Side-chain substitutions in a minibinder against ribosomal protein uL24

The target was bacterial uL24, a protein of the large ribosomal subunit.

Target sequence: MHVKKDDKVIVISGKDKGSIGKVIKGFPKENRVIVENVNVRKKHLKATNQMQQAGIVEEACPIDASNVLLYCDTCKKGVRAGVKVNDGKKERYCKKCNATFK

Starting binder, a helical minibinder of 86 residues: SETERFIRVNRRELRWTRKDYREVLRDYREALRKYRKGINREFYRKFLRLLEEIIRYYREVIRAEKRIIRELEAELAEEEAEEHHH

Predicted structure:
Amino acid sequence: MHVKKDDKVIVISGKDKGSIGKVIKGFPKENRVIVENVNVRKKHLKATNQMQQAGIVEEACPIDASNVLLYCDTCKKGVRAGVKVNDGKKERYCKKCNATFK
Amino acid sequence: SETERFIRVNRRELRWTRKDYREVLRDYREALRKYRKGINREFYRKFLRLLEEIIRYYREVIRAEKRIIRELEAELAEEEAEEHHH
């Protein structure tokens, strides 16, 4: 999966196209991610056995990882990343402008 | 093609949305049964109202996701027509 937790990404397809946000959680086996403020859905709270309380909550739900790209602040667009070794340490970089991703 | 990939992915998203919608409908039917039996009627009256709002929300989301797929399908058809343009 080309993105990981804490990456800044942009949504390139779907109802949230154009949204930029941080990856909150990845699901590598399913190729899905949760992105901050993306695919926010209304859900009802289940009544507990004792309280029988109900309400509406909103939560960011998973989207397909192929609908996001890493967002390069220098290029101001979604980009693909390369990997290079610097002093024995792997670093991701923007293939467009060679800026390093953290 | 990239457009074909987006169509496939967005169709999968619509399937997930429809699954969630069916779960809400199931919860609505169960709540309605309890309301009709007189079980905790004030609670279930309020819960039914809340579920109705969520049902309307999911109908709107499904309509939006269908529109996106139709737009992508139209884009694909235009791309294929441009390849055969003479």
């Amino acid at each position: 999966m080309h993105v990981k937790k804490d990456d800044k990404v942009i949504v390139i397809s779907g109802k949230d196209k154009g949204s930029i946000g941080k990856v909150i959680k990845g699901f590598p086996k399913e190729n899905r991610v949760i992105v901050e403020n993306v695919n926010v859905r209304k859900k009802h709270l289940k009544a507990t056995n004792q309280m029988q309380q109900a309400g509406i909550v909103e939560e960011a739900c998973p989207i397909d990882a192929s609908n996001v790209l890493l967002y390069c602040d220098t290029c101001k667009k979604g980009v693909r990343a390369g990997v290079k070794v610097n002093d024995g340490k792997k670093e991701r970089y923007c293939k467009k402008c060679n800026a390093t991703f953290k | 093609s990239e457009t074909e990939r987006f169509i496939r992915v967005n169709r999968r998203e619509l399937r997930w949305t429809r699954k969630d919608y069916r779960e809400v409908l199931r919860d609505y039917r169960e709540a309605l049964r309890k309301y009709r039996k007189g079980i905790n009627r004030e609670f279930y009256r309020k819960f039914l109202r809340l579920l109705e709002e969520i049902i309307r929300y999911y109908r709107e989301v499904i309509r939006a996701e269908k529109r996106i797929i139709r737009e992508l399908e139209a884009e694909l058809a235009e791309e294929e027509a441009e390849e055969h343009h003479h």

The site on the target centred on a basic stretch of strand, R41, K42 and K43. Loop residues H44 and I56 lay toward one end, while I12 to K15, R32 and I63 to N67 made up much of the rest. The binder laid two helices across this surface.

All structures and binding outcomes here came from computation, and none was measured. Each variant was compared with the parent sequence, meaning the best design up to that point, and its substitutions were carried forward only if it ranked higher.

1. With N10T and W16Y together, predicted binding held. Both positions lay in binder helix 1. Threonine lost the hydrogen bond from N10 to target S13, while tyrosine rested against target R32 as tryptophan had. Salt bridges from binder D20 to target R41 and from binder E65 to target K15 also disappeared, so the contacts alone did not explain why the pair was tolerated.

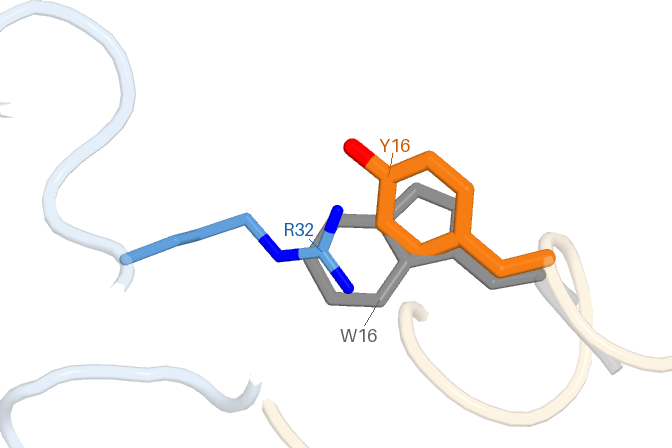
W16Y beside target R32, with the old side chain gray, the new one orange and the target's residues blue. The close-ups each come from a single predicted structure, whose polar contacts are dashed; the text follows the consensus of the predictions, so the two can differ.

2. With L50D in place, the binder was predicted to bind better. In helix 2, leucine had lain against target A54, G55 and I56, whereas aspartate met H44 and I56. Binder D27 let go of target H44, and binder F43 of target Q53. A short polar side chain may have suited the neighbourhood of the histidine, although no new hydrogen bond or salt bridge appeared at this stage. L50D entered the parent sequence.

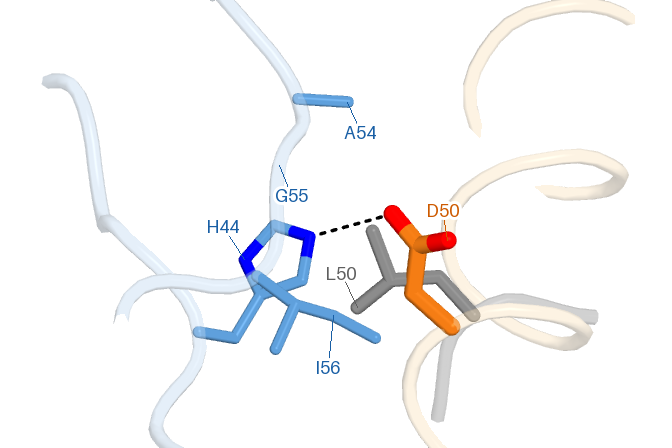
L50D with target H44, A54, G55 and I56.

3. The substitution E65P was classed as strongly reducing predicted affinity. The helix 2 glutamate had formed a salt bridge with target R41, and proline made no lasting contact. Binder E13 also lost its hydrogen bond to target N39, and binder V61 its contact with target K15. Proline lacks the backbone amide hydrogen that a helix uses, so distortion of helix 2 was a likely cause.

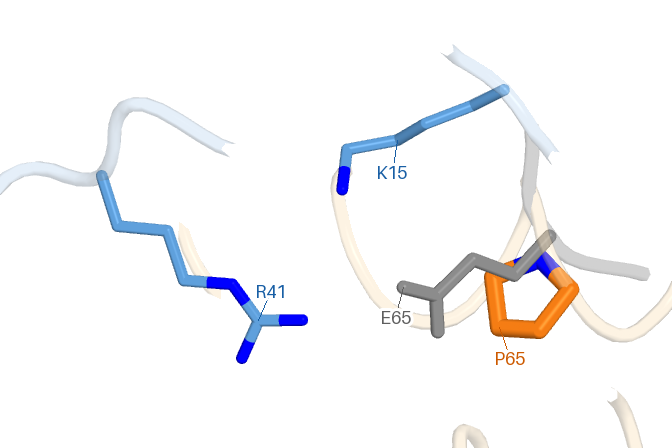
E65P with target K15 and R41.

4. For V9A, modelled binding improved. Valine and alanine both sat against target D64 from helix 1, so the contacts offered no clear explanation. Alanine favors a helix more than β-branched valine does, and its smaller size may have eased the fit. V9A was carried forward.

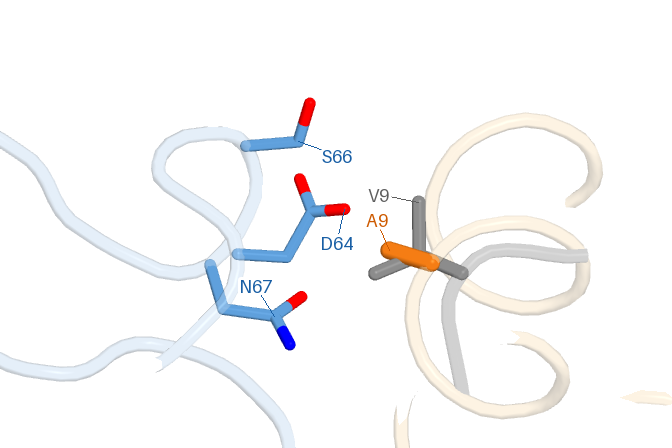
V9A with target D64, S66 and N67.

5. Carrying F43H and D50I, the binder was expected to bind about as well as the parent sequence. In helix 2, position 43 exchanged target M51 for Q52, and isoleucine at 50 covered target A54, G55 and I56 as leucine once had. Binder D27 and L51 regained target H44, and binder E65 regained target K15. Position 50 therefore did not seem to require a charge, though the two substitutions could have offset each other.

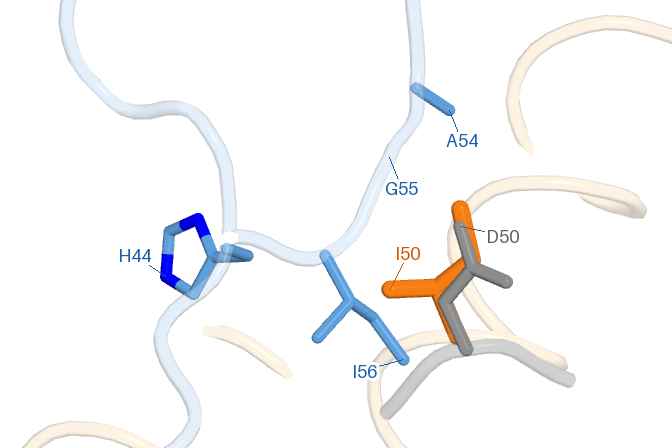
D50I with target H44, A54, G55 and I56.

6. The F47Y variant was classed as neutral for predicted affinity. Either ring leaned on target H44 from helix 2, and the added hydroxyl found no hydrogen-bonding partner on the target, which probably explained the similar result.

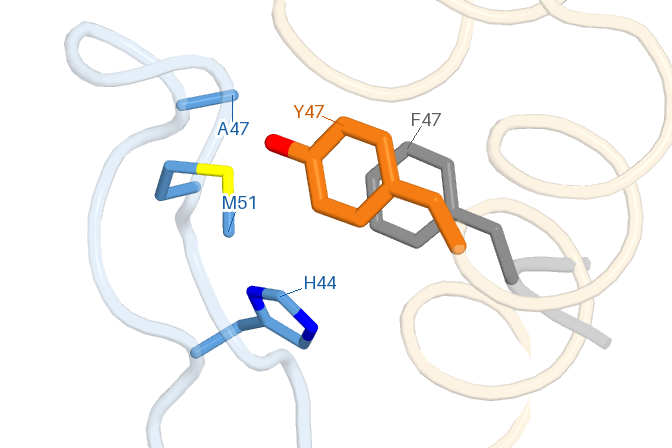
F47Y with target H44, A47 and M51.

7. When T17L and F47I were combined, computed binding worsened. Leucine in helix 1 still touched target R41 but could not hydrogen-bond to it as threonine had, and binder E65 lost its salt bridge to that arginine. Isoleucine at 47 kept the contact with target H44, which binder L51 now joined. The losses around R41 pointed toward T17L, but this variant could not separate the two substitutions.

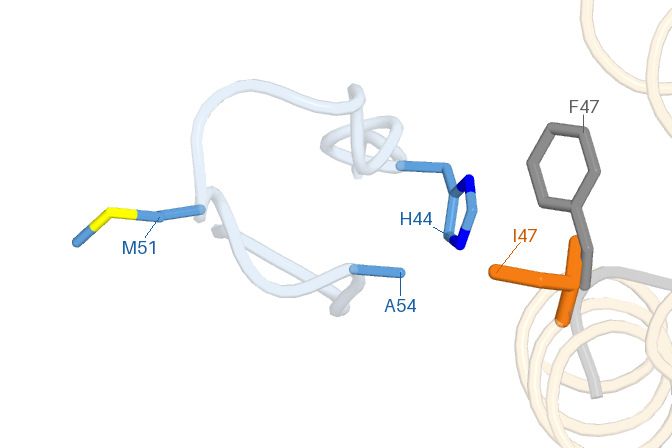
F47I with target H44, M51 and A54.

8. With W16E in place, the binder was predicted to bind much as before. Tryptophan had rested on target R32, whereas glutamate only grazed R32 and R41. Binder R12 gained a hydrogen bond to the backbone of target E30 and came against target R32, despite their like charges. Target R41 lost its packing with binder T17 and its salt bridge with binder E65. Gains and losses may have roughly cancelled.

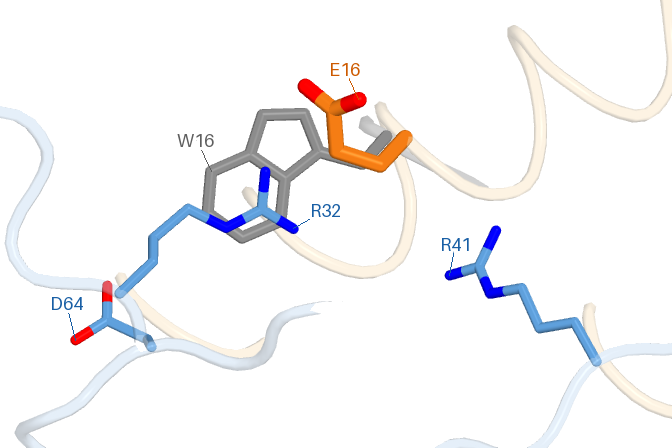
W16E with target R32, R41 and D64.

9. The substitution Y57S was classed as enhancing predicted affinity. The helix 2 tyrosine had hydrogen-bonded to the backbone of target V40 and lain across R41 and K42. Serine touched only target K42, which binder I54 now reached as well. Removing the large ring may have let the helix settle against the strand, a fit that can be worth more than a hydrogen bond. Y57S joined the parent sequence.

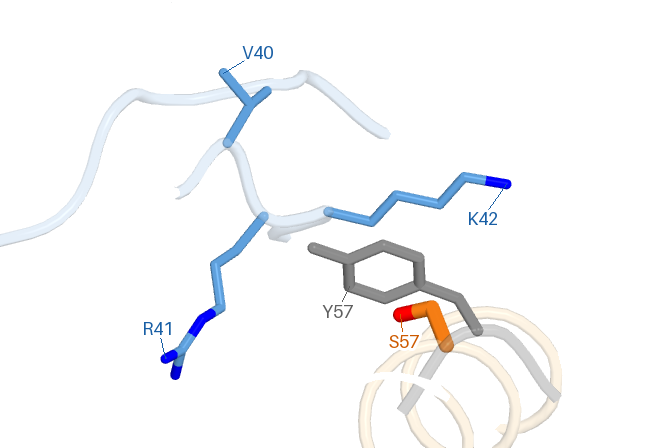
Y57S with target V40, R41 and K42.

10. For T17L alone, modelled binding worsened sharply. Leucine again touched target R41 without the hydrogen bond, binder E65 again lost its salt bridge to R41, and binder S57 came away from target K42. The substitution was thus damaging without F47I, perhaps because a larger, nonpolar side chain crowded the arginine away from its polar partners.

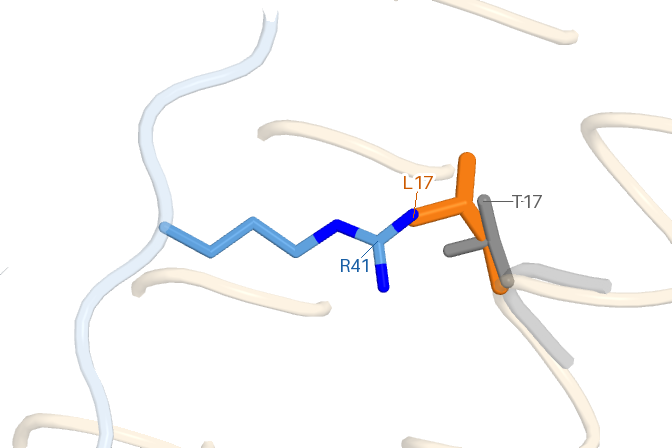
T17L with target R41.

11. Carrying V61D, the binder was expected to bind about equally well. Aspartate in helix 2 kept valine's contact with target K15 and added a salt bridge to target R41, while binder S57 lost target K42. Charged groups must shed some water to pair, and that cost may have absorbed the benefit.

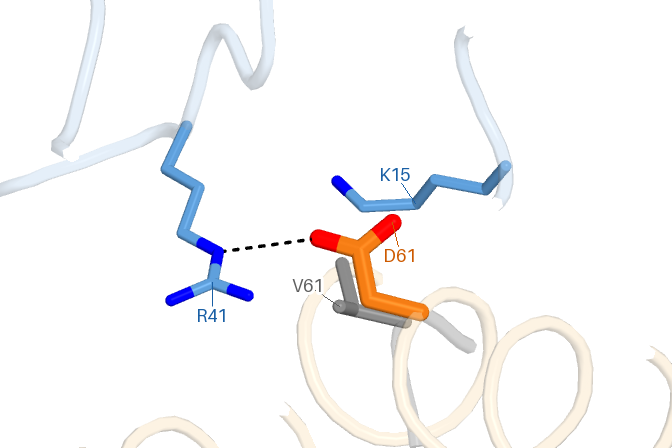
V61D with target K15 and R41.

12. The R5T variant came out neutral in predicted affinity. Arginine, near the start of helix 1, had hydrogen-bonded to the backbone of target S66, which the shorter threonine scarcely reached. That bond apparently contributed little, as is common for flexible side chains at the edge of an interface.

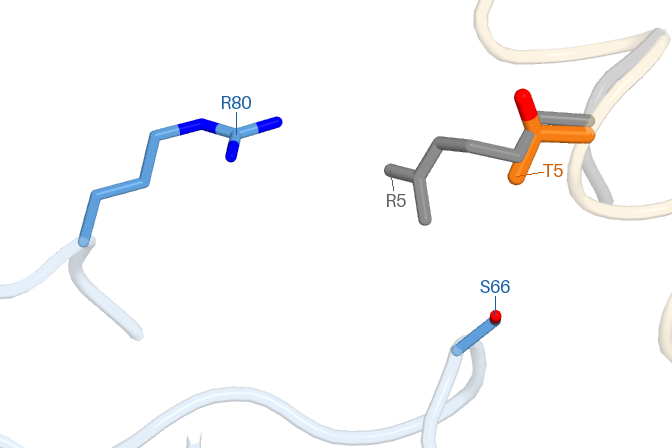
R5T with target S66 and R80.

13. When E13W and E65M were combined, computed binding fell steeply. Binder E13 had fitted against target I63 and D64, hydrogen-bonding to the D64 backbone and to N67, and binder E65 had paired with target R41. The variant could not be placed reliably on the target, so its contacts were unknown. Tryptophan may have been too large for this part of helix 1, but methionine also removed a charge, and neither could be blamed alone.

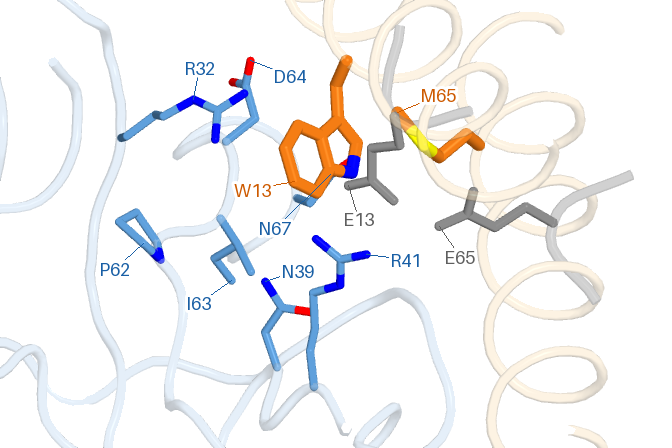
E13W and E65M with target R32, N39, R41, P62, I63, D64 and N67.

14. With F6I and I54L in place, the binder was predicted to bind far worse. In helix 1, phenylalanine had covered target I12 and S13, whereas isoleucine only brushed S13 and N67. In helix 2, leucine kept the contacts of I54 with target K42, K43, H44 and I56. Binder E13 gained a salt bridge to target R32, and binder S57 lost target K42. Loss of the ring was the more visible change, though the altered shape at 54 could also have mattered.

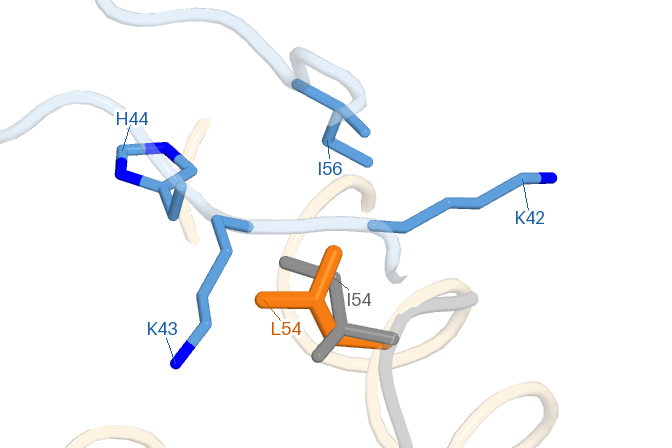
I54L with target K42, K43, H44 and I56.

15. The pair E13V and Y58D was classed as enhancing predicted affinity. Valine gave up glutamate's hydrogen bonds but stayed against target I63, a suitable nonpolar partner. In helix 2, a tyrosine that had hardly reached target R41 to K43 became an aspartate that formed a salt bridge with R41. That arginine lost its bonds to binder T17 and E65 and gained packing from binder D20. Binder N10 also gained a hydrogen bond to target N67, and binder W16 reached target I63. Either substitution or both could have brought the gain, and both were kept.

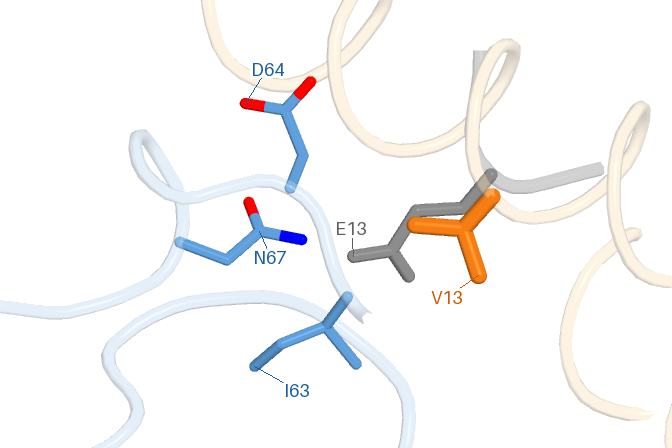
E13V with target I63, D64 and N67.

16. For T17S, modelled binding held. Threonine was by now only in marginal contact with target R41, and serine restored a hydrogen bond without clear benefit. This suggested that leucine's earlier cost had owed something to its bulk, beyond the missing hydroxyl.

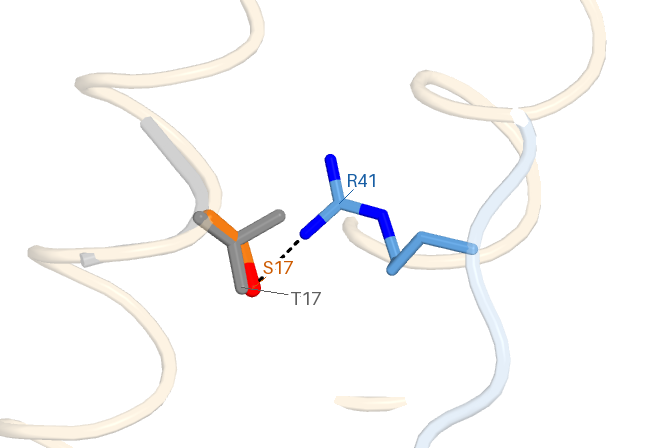
T17S with target R41.

17. Carrying A9R and V61W, the binder was expected to bind far worse. Binder A9 had sat against target D64 and binder V61 against target K15, but no dependable arrangement emerged for the variant. Both substitutions put large side chains where small ones had been in contact, so crowding at either position was a plausible cause.

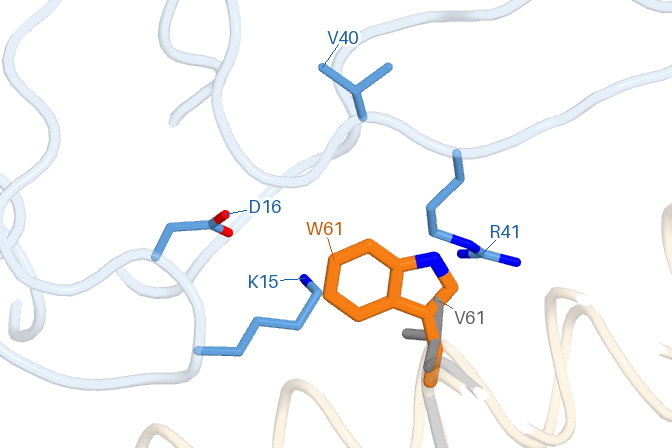
V61W, laid onto the parent's pose, with target K15, D16, V40 and R41.

The best design overall was variant 15, which carried V9A, E13V, L50D, Y57S and Y58D. Its interface was modelled with confidence, and its predicted binding was far better than that of the starting binder.

Final sequence: SETERFIRANRRVLRWTRKDYREVLRDYREALRKYRKGINREFYRKFLRDLEEIIRSDREVIRAEKRIIRELEAELAEEEAEEHHH

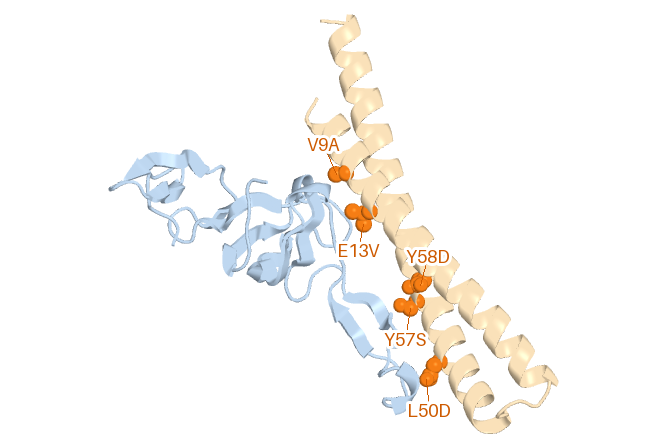
The final complex, with the target pale blue, the binder pale orange and side chains that differ from the start shown as orange spheres.

Taken together, the predictions favored acidic side chains facing the target's basic ones: binder D20 with target R41 and K43, D58 with R41, E53 with K42, and E65 with K15. A further acid at binder position 61 brought no gain when tried. Packing came from binder F6 on target I12 and S13, V13 and W16 on target I63, I54 on target K42 to H44 and I56, F47 on target H44, and V61 and I68 on target K15.

The predictions also favored small side chains at several binder positions: alanine at 9, threonine or serine at 17, serine at 57, and aspartate over leucine at 50, where it finally hydrogen-bonded to target H44. Positions 5 and 16 tolerated change, and 47 accepted either aromatic ring tried. The changes to avoid were proline at 65 and leucine at 17, along with three pairs whose members were never tested separately: E13W with E65M, F6I with I54L, and A9R with V61W.